Mutating a nanobody against translation initiation factor IF-3

How does a binder grip a surface where charged and oily side chains lie side by side? Covering a nonpolar group releases water favorably, while covering a charge is costly unless a polar partner replaces that water. This site on translation initiation factor IF-3 from Actinomycetota poses that problem across an acid-rich helix and its neighboring strands and loops. Nothing here is measured: the structures are predictions, and every binding outcome is inferred from them.

Target sequence: MCKIMDYGKFKYEQDQKAREARKNQQQTVVKEQKFRPKISDNDYETKKGNVVRFLEKGSKVKVTIMFRGREQSRPELGFRLLERLADDVQEYGVVETRAKQDGRNMTMVLGPVRKGKK

Starting nanobody (VHH): EVQLVESGGGLVQPGGSLRLSCAASGRTFGLLNMAWYRQAPGKGRELVAGITRDGETGYADSVKGRFTISRDNAKNTLYLQMNSLRPEDTAVYYCAAVRISFPPRYLRNELLFKYWGQGTLVTVSS

A model of the two together, with the target as the first chain:
């Protein structure tokens, strides 16, 4: 799996970006919410509140974990934060993309729960 | 919240087969990435096999060719078919799950799995 992703993964990702760009022309609003891996509980709750509000309004949310310095060698901090968030907001949003680390950022997209509630 | 309940453990002779099941509660089963871990007496927990919500699988080297992980989304059930069992397969087997998808190389990191069952004992002995 990982080996076939060296070059073919790059081309595949470029093709997917082109398809997504064409779809996004139509209507989808994507909001971004940024986190640090070692976020305080208070900051977490504030940012989770924003994510919920965006999802309730029908927006997709790009969640971005911003790593600094030595944190980059500990991607599990980001994965655990993303899992915490995905679980906490499961009534409002669903995970749409694989959590992906790209340089200093780890990103995941949540989409609004279609069942309803929006 | 997700609840996981394993079943199917027992005593089996070397060379035998056993099929473990893990029943998951709720309607979110199809959104979960899942794995089987095991813990032998006096050892840490180790990955046995994993399966993503999209059906991609991975196995520990020690079980490749002998064990098969599968899932049945209609029954909210994860399976582990264990063939050609050896005494070193003796352990408590745990079902684990998580909502996010992450690269397969992280399946070995048990800290990334949020939900765990209570375990089912498999004993391989004459």

Numbering runs sequentially along each chain, without an antibody scheme, and CDR1 to CDR3 are the nanobody's variable loops. Each trial is made from, and compared with, the parent sequence, meaning the best design so far.

Trial 1. Problem: Binder F113, in CDR3, has no consistent contact with the target. What does the mutation F113W do? Solution: The modelled interaction gets stronger, and W113 enters the parent sequence. Tryptophan makes no steady contact either, so contacts do not explain the gain. The larger ring may help support the loop.

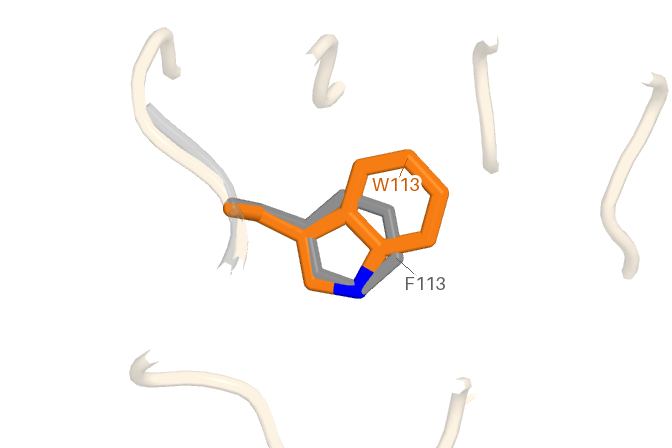
F113W, with no target residue near enough to draw; close-ups show the old side chain in gray, the new one in orange and target residues in blue. Dashes in these pictures mark polar contacts in a single prediction; only those that persist from model to model count as bonds in the text.

Trial 2. Problem: Binder Y106, in CDR3, rests against target P75 and F79. How does Y106L fare? Solution: It underperforms in silico and is dropped. Leucine keeps the contact with F79 but loses P75, probably because it lacks the ring's reach.

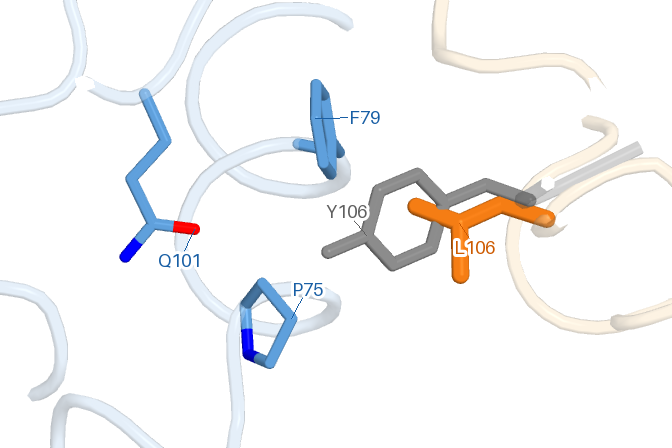
Y106L with target P75, F79 and Q101.

Trial 3. Problem: In CDR3, binder I100 nestles among target F79, L82, E83 and M108, its backbone hydrogen-bonded to E83. Binder K114 touches target E83 and forms a salt bridge with D87. What follows from I100M plus K114R? Solution: The variant is far less likely to bind, by the model, and both mutations are discarded. No reliable placement is predicted, and this trial cannot separate their effects.

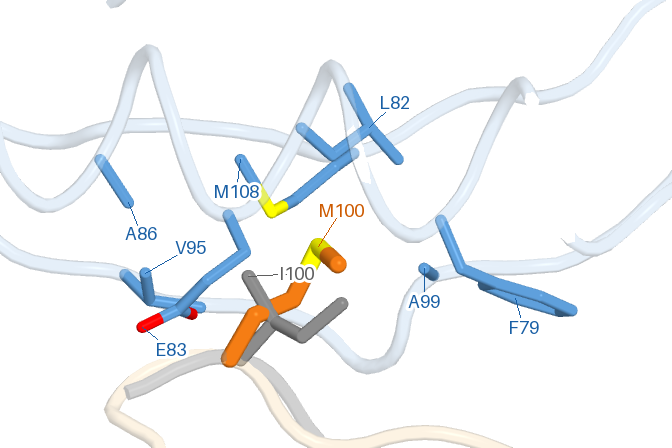
I100M, laid onto the earlier design's pose, with target residues including F79, L82, E83 and M108.

Trial 4. Problem: Binder R99, in CDR3, touches target A86, pairs with D87, and hydrogen-bonds to Q90 and, through its backbone, to E83. What happens with R99P? Solution: The modelled interaction gets much weaker, so arginine stays. The variant has no dependable pose. Proline removes the charge and the backbone NH while restricting the loop's shape, any of which could matter.

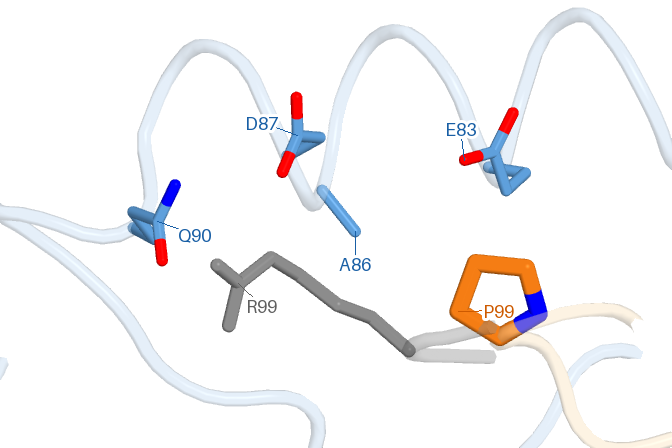
R99P with target E83, A86, D87 and Q90.

Trial 5. Problem: Binder I100 contacts target F79, L82, E83 and M108. What comes of exchanging it for its isomer in I100L? Solution: The design underperforms badly in silico and is set aside. The complex is no longer predicted with confidence. Leucine is similarly oily but branches farther from the backbone, which suggests that shape matters here.

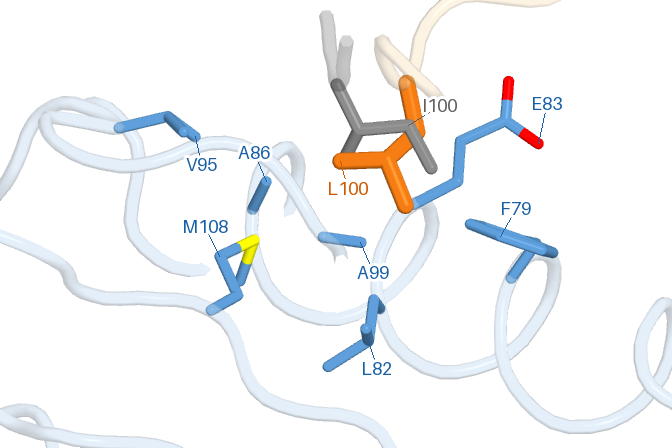
I100L among target residues including F79, L82, E83 and M108.

Trial 6. Problem: Binder V98, in CDR3, lies against target E83. What is the effect of V98I? Solution: The modelled interaction is about the same, and the parent sequence keeps valine. Isoleucine also touches E83, so the extra carbon seems to fit without adding anything.

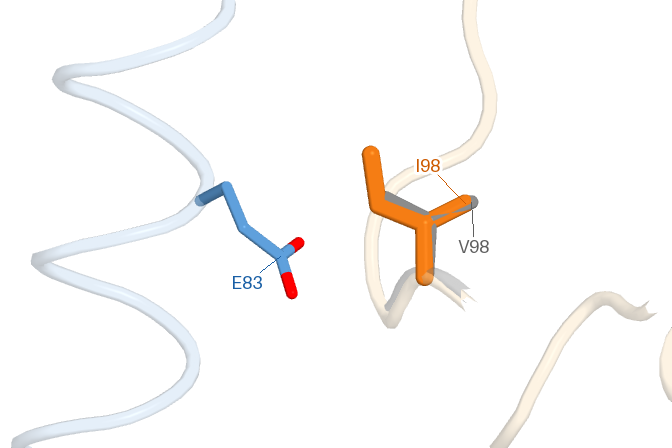
V98I beside target E83, with the old binder laid onto the new pose.

Trial 7. Problem: Binder V98 contacts the acidic target residue E83. How does the positively charged V98R compare? Solution: By the model, binding becomes far less likely, and the mutation is rejected. There is no trustworthy pose to inspect. Since valine and isoleucine both fit, arginine may be too long or too polar, despite the opposite charge nearby.

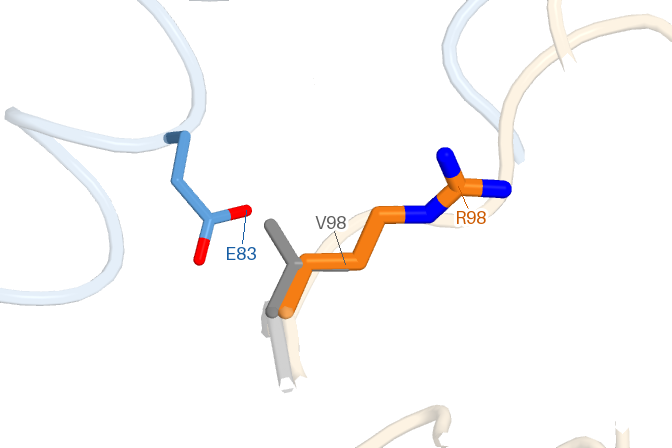
V98R beside target E83.

Trial 8. Problem: Binder G58, in CDR2, has no stable target contact, while binder Y106 touches target P75 and F79. What do G58N and Y106F do together? Solution: The pair outperforms the parent sequence in silico, and both are carried forward. N58 gains no steady contact, and F106 still meets P75 and F79. The tyrosine hydroxyl appears dispensable, but the contacts do not explain the gain, and neither mutation can be credited alone.

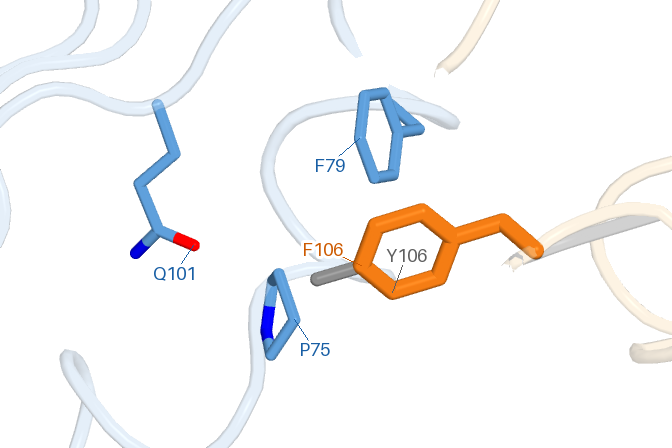
Y106F with target P75, F79 and Q101.

Trial 9. Problem: Binder W113 has no lasting contact with the target. What does the reversal W113F do in this background? Solution: The modelled interaction weakens sharply, and tryptophan is retained. The variant cannot be placed confidently. Both trials at this position favor tryptophan, perhaps for an indirect structural role, though contacts do not show why this loss is so large.

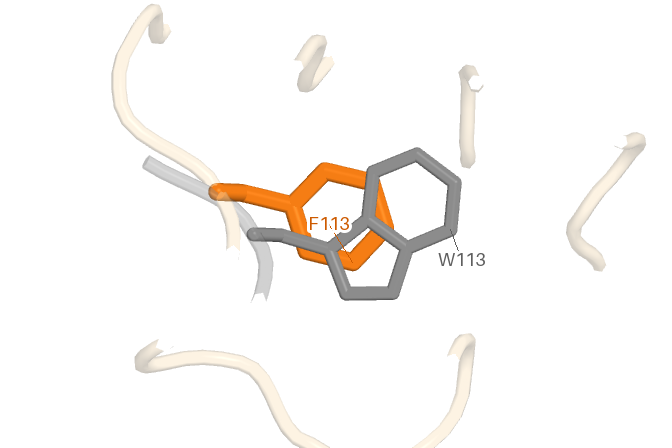
W113F, with no target residue near enough to draw.

Trial 10. Problem: Binder P103, in CDR3, sits against target F79 and R98. How does P103Y turn out? Solution: It is less likely to bind, by the model, so proline remains. Tyrosine touches target R98 and K100 but leaves F79. Losing that nonpolar contact, or proline's rigidity, may outweigh the new contact.

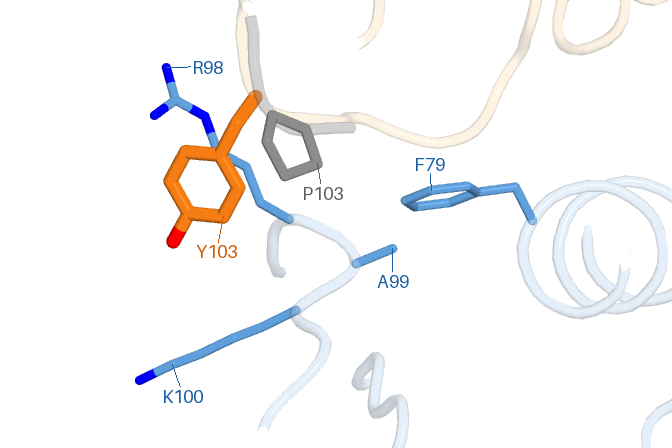
P103Y with target F79, R98, A99 and K100.

Trial 11. Problem: Binder I100 lies among target F79, L82, E83 and M108. What happens when I100N puts an amide there? Solution: The variant underperforms by a wide margin in silico and is dropped. Asparagine hydrogen-bonds to target E83 and the backbone of A99, but gives up F79, L82 and M108. Binder S101 also loses its backbone bond to target A99, and binder L112 its contact with F79. The new hydrogen bonds apparently cannot repay these losses.

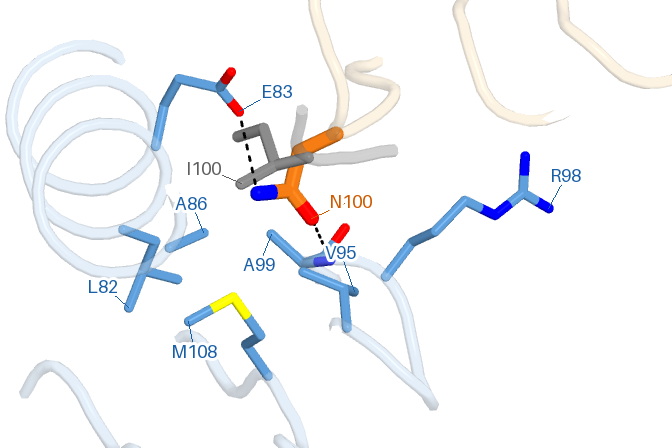
I100N with target residues including L82, E83, A99 and M108.

Trial 12. Problem: Binder L112, in CDR3, leans on target E76 and F79. What does L112I change? Solution: The modelled interaction gets weaker, and leucine stays. Isoleucine has the same partners, and binder L111 even gains a contact with E76, so the contacts leave the decline unexplained.

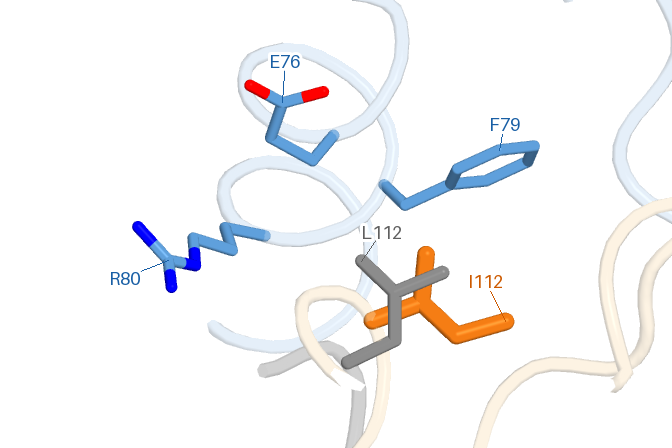
L112I with target E76, F79 and R80.

Trial 13. Problem: Binder I100 touches target F79, L82, E83 and M108, while binder P104, also in CDR3, only grazes target R98. How do I100V and P104L fare together? Solution: They underperform in silico, and neither is kept. Valine retains L82, E83 and M108 but misses F79, and L104 has no steady contact. The shorter side chain could be responsible, as could a loop loosened by losing proline.

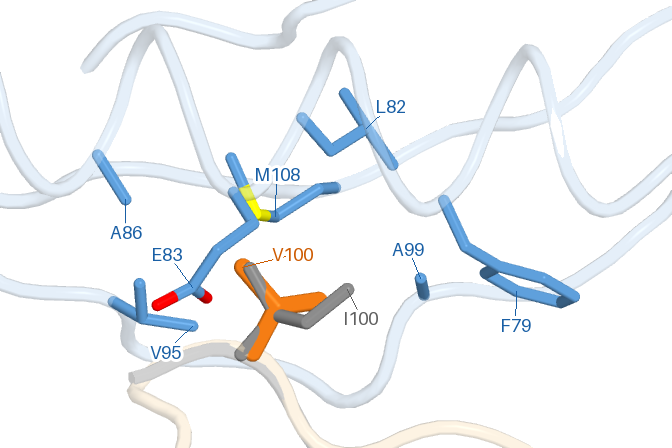
I100V with target residues including F79, L82, E83 and M108.

Trial 14. Problem: With binder I100 still seated against target F79, L82, E83 and M108, what does I100M do alone? Solution: It makes binding far less likely, by the model, and isoleucine stays. No convincing pose emerges, possibly because flexible, unbranched methionine fits this space poorly. This mutation could account for the result of trial 3, leaving the effect of K114R unknown.

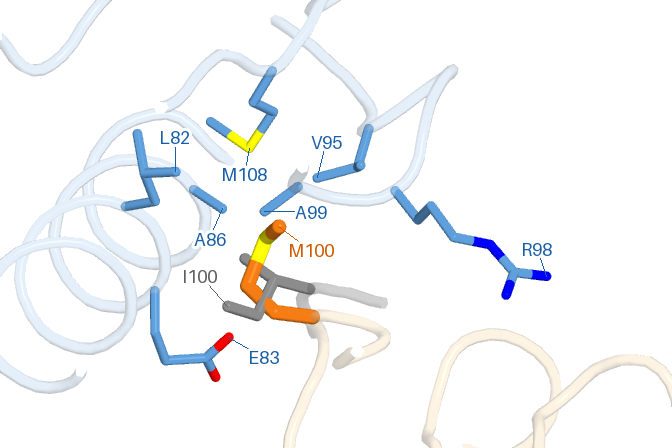
I100M with target residues including L82, E83, V95 and M108.

Trial 15. Problem: Binder F106 spans target P75 and F79. What is the result of F106A? Solution: The modelled interaction becomes much weaker, and the parent sequence stands. Alanine loses P75 and only brushes F79. Together with the leucine result, this suggests that an aromatic ring is best at covering both.

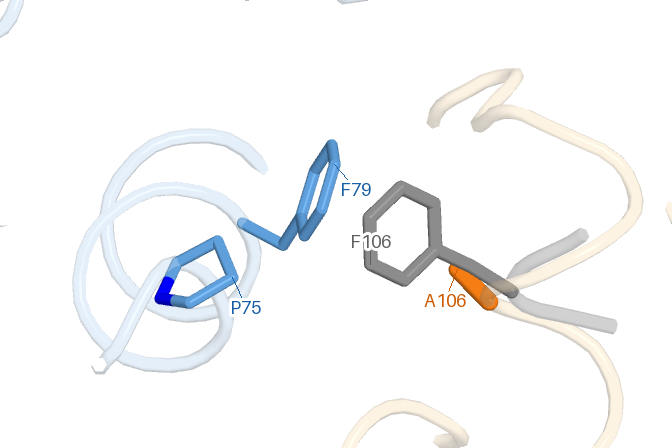
F106A with target P75 and F79.

Trial 16. Problem: Binder S101, in CDR3, touches target R98 and shares a backbone-to-backbone hydrogen bond with target A99. How does S101D compare? Solution: It outperforms in silico and joins the parent sequence. Aspartate keeps both contacts and adds a salt bridge to R98. That charge pairing probably explains the gain, although binder P103 loses contact with target F79 in this model.

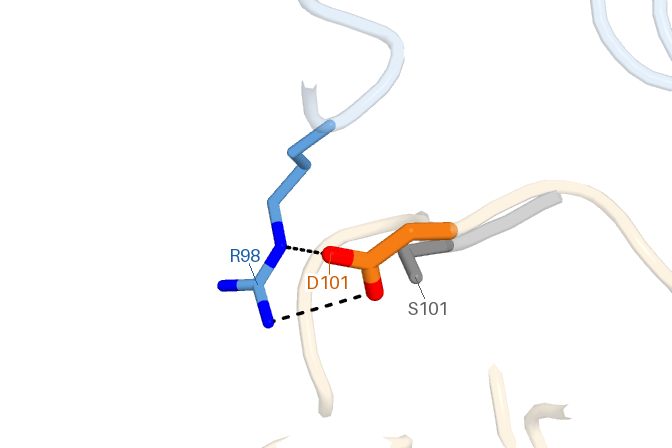
S101D beside target R98.

Trial 17. Problem: Binder F29, in CDR1, makes no regular contact with the target. What follows from F29S? Solution: The design is more likely to bind, by the model, and S29 is adopted. Serine has no steady contact itself, but binder R27 now hydrogen-bonds to target Q90, and binder L32 meets target V95. Meanwhile binder L31 leaves target V94, and binder R99 stops packing against target A86 and Q90. Removing the ring may let CDR1 settle differently.

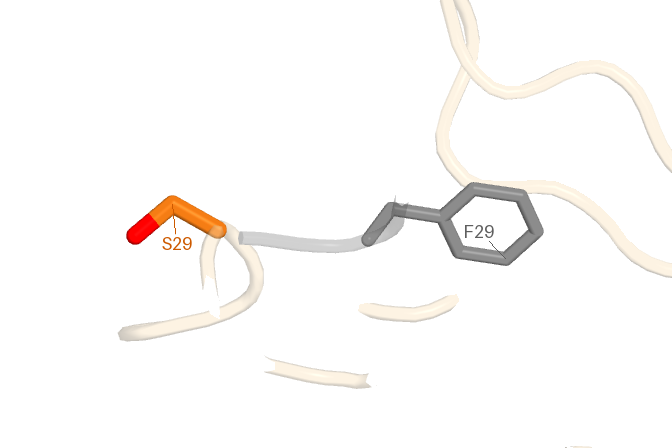
F29S, with the old binder laid onto the new pose and no target residue near enough to draw.

Trial 18. Problem: Binder R27, in CDR1, hydrogen-bonds to target Q90 and forms a salt bridge with E91. What does R27S do? Solution: Performance in silico is essentially unchanged, and the parent sequence keeps arginine. Serine only skims Q90 and has no salt bridge. Arginine's polar contacts may be worth little more than the water they displace.

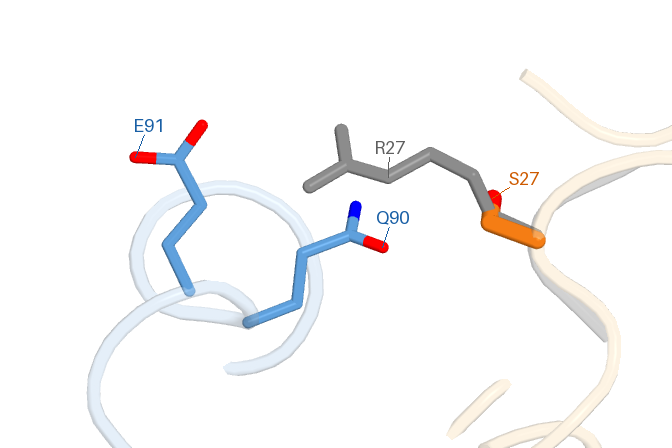
R27S with target Q90 and E91.

The best design overall comes from trial 17 and carries F29S, G58N, S101D, Y106F and F113W. It far outperforms the starting nanobody in silico, and its interface is predicted with confidence.

Final nanobody: EVQLVESGGGLVQPGGSLRLSCAASGRTSGLLNMAWYRQAPGKGRELVAGITRDGETNYADSVKGRFTISRDNAKNTLYLQMNSLRPEDTAVYYCAAVRIDFPPRFLRNELLWKYWGQGTLVTVSS

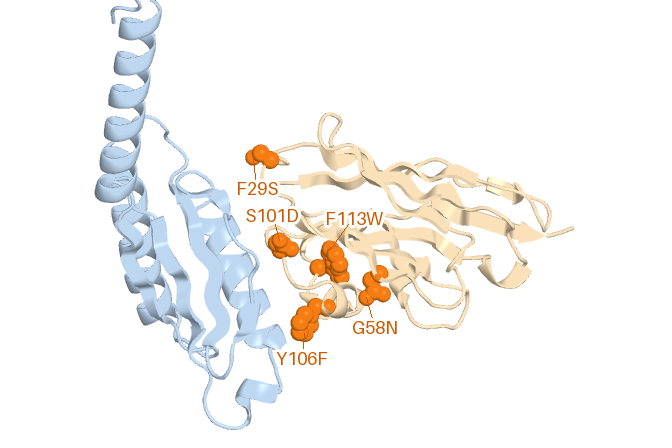
The final complex, with the target in pale blue, the binder in pale orange and side chains that differ from the start as orange spheres.

What does this target want from a binder? The predictions favor a CDR3 that fits closely around target F79. Binder position 100 does best with isoleucine, which also reaches target L82 and M108, and position 106 with an aromatic ring spanning target P75 and F79. Binder F102, P103 and L112 complete the cover over F79 in the final model.

Around that patch, the favored design matches the target's charges. Binder D101 and E56 pair with target R98, while binder R99 and K114 engage target E83 and D87. Of these, only positions 99 and 101 are tested singly. The predictions also favor tryptophan at binder 113 and serine at 29, apparently for indirect reasons, whereas arginine at 27 seems optional.

In the binder, the predictions argue most against leucine, methionine or asparagine at 100, proline at 99, alanine at 106, a return to phenylalanine at 113, and arginine at 98, where valine or isoleucine serves. Y106L, P103Y and L112I carry smaller predicted costs. Overall, the models favor adding polar partners where the close fit of binder I100 and its neighbors is preserved.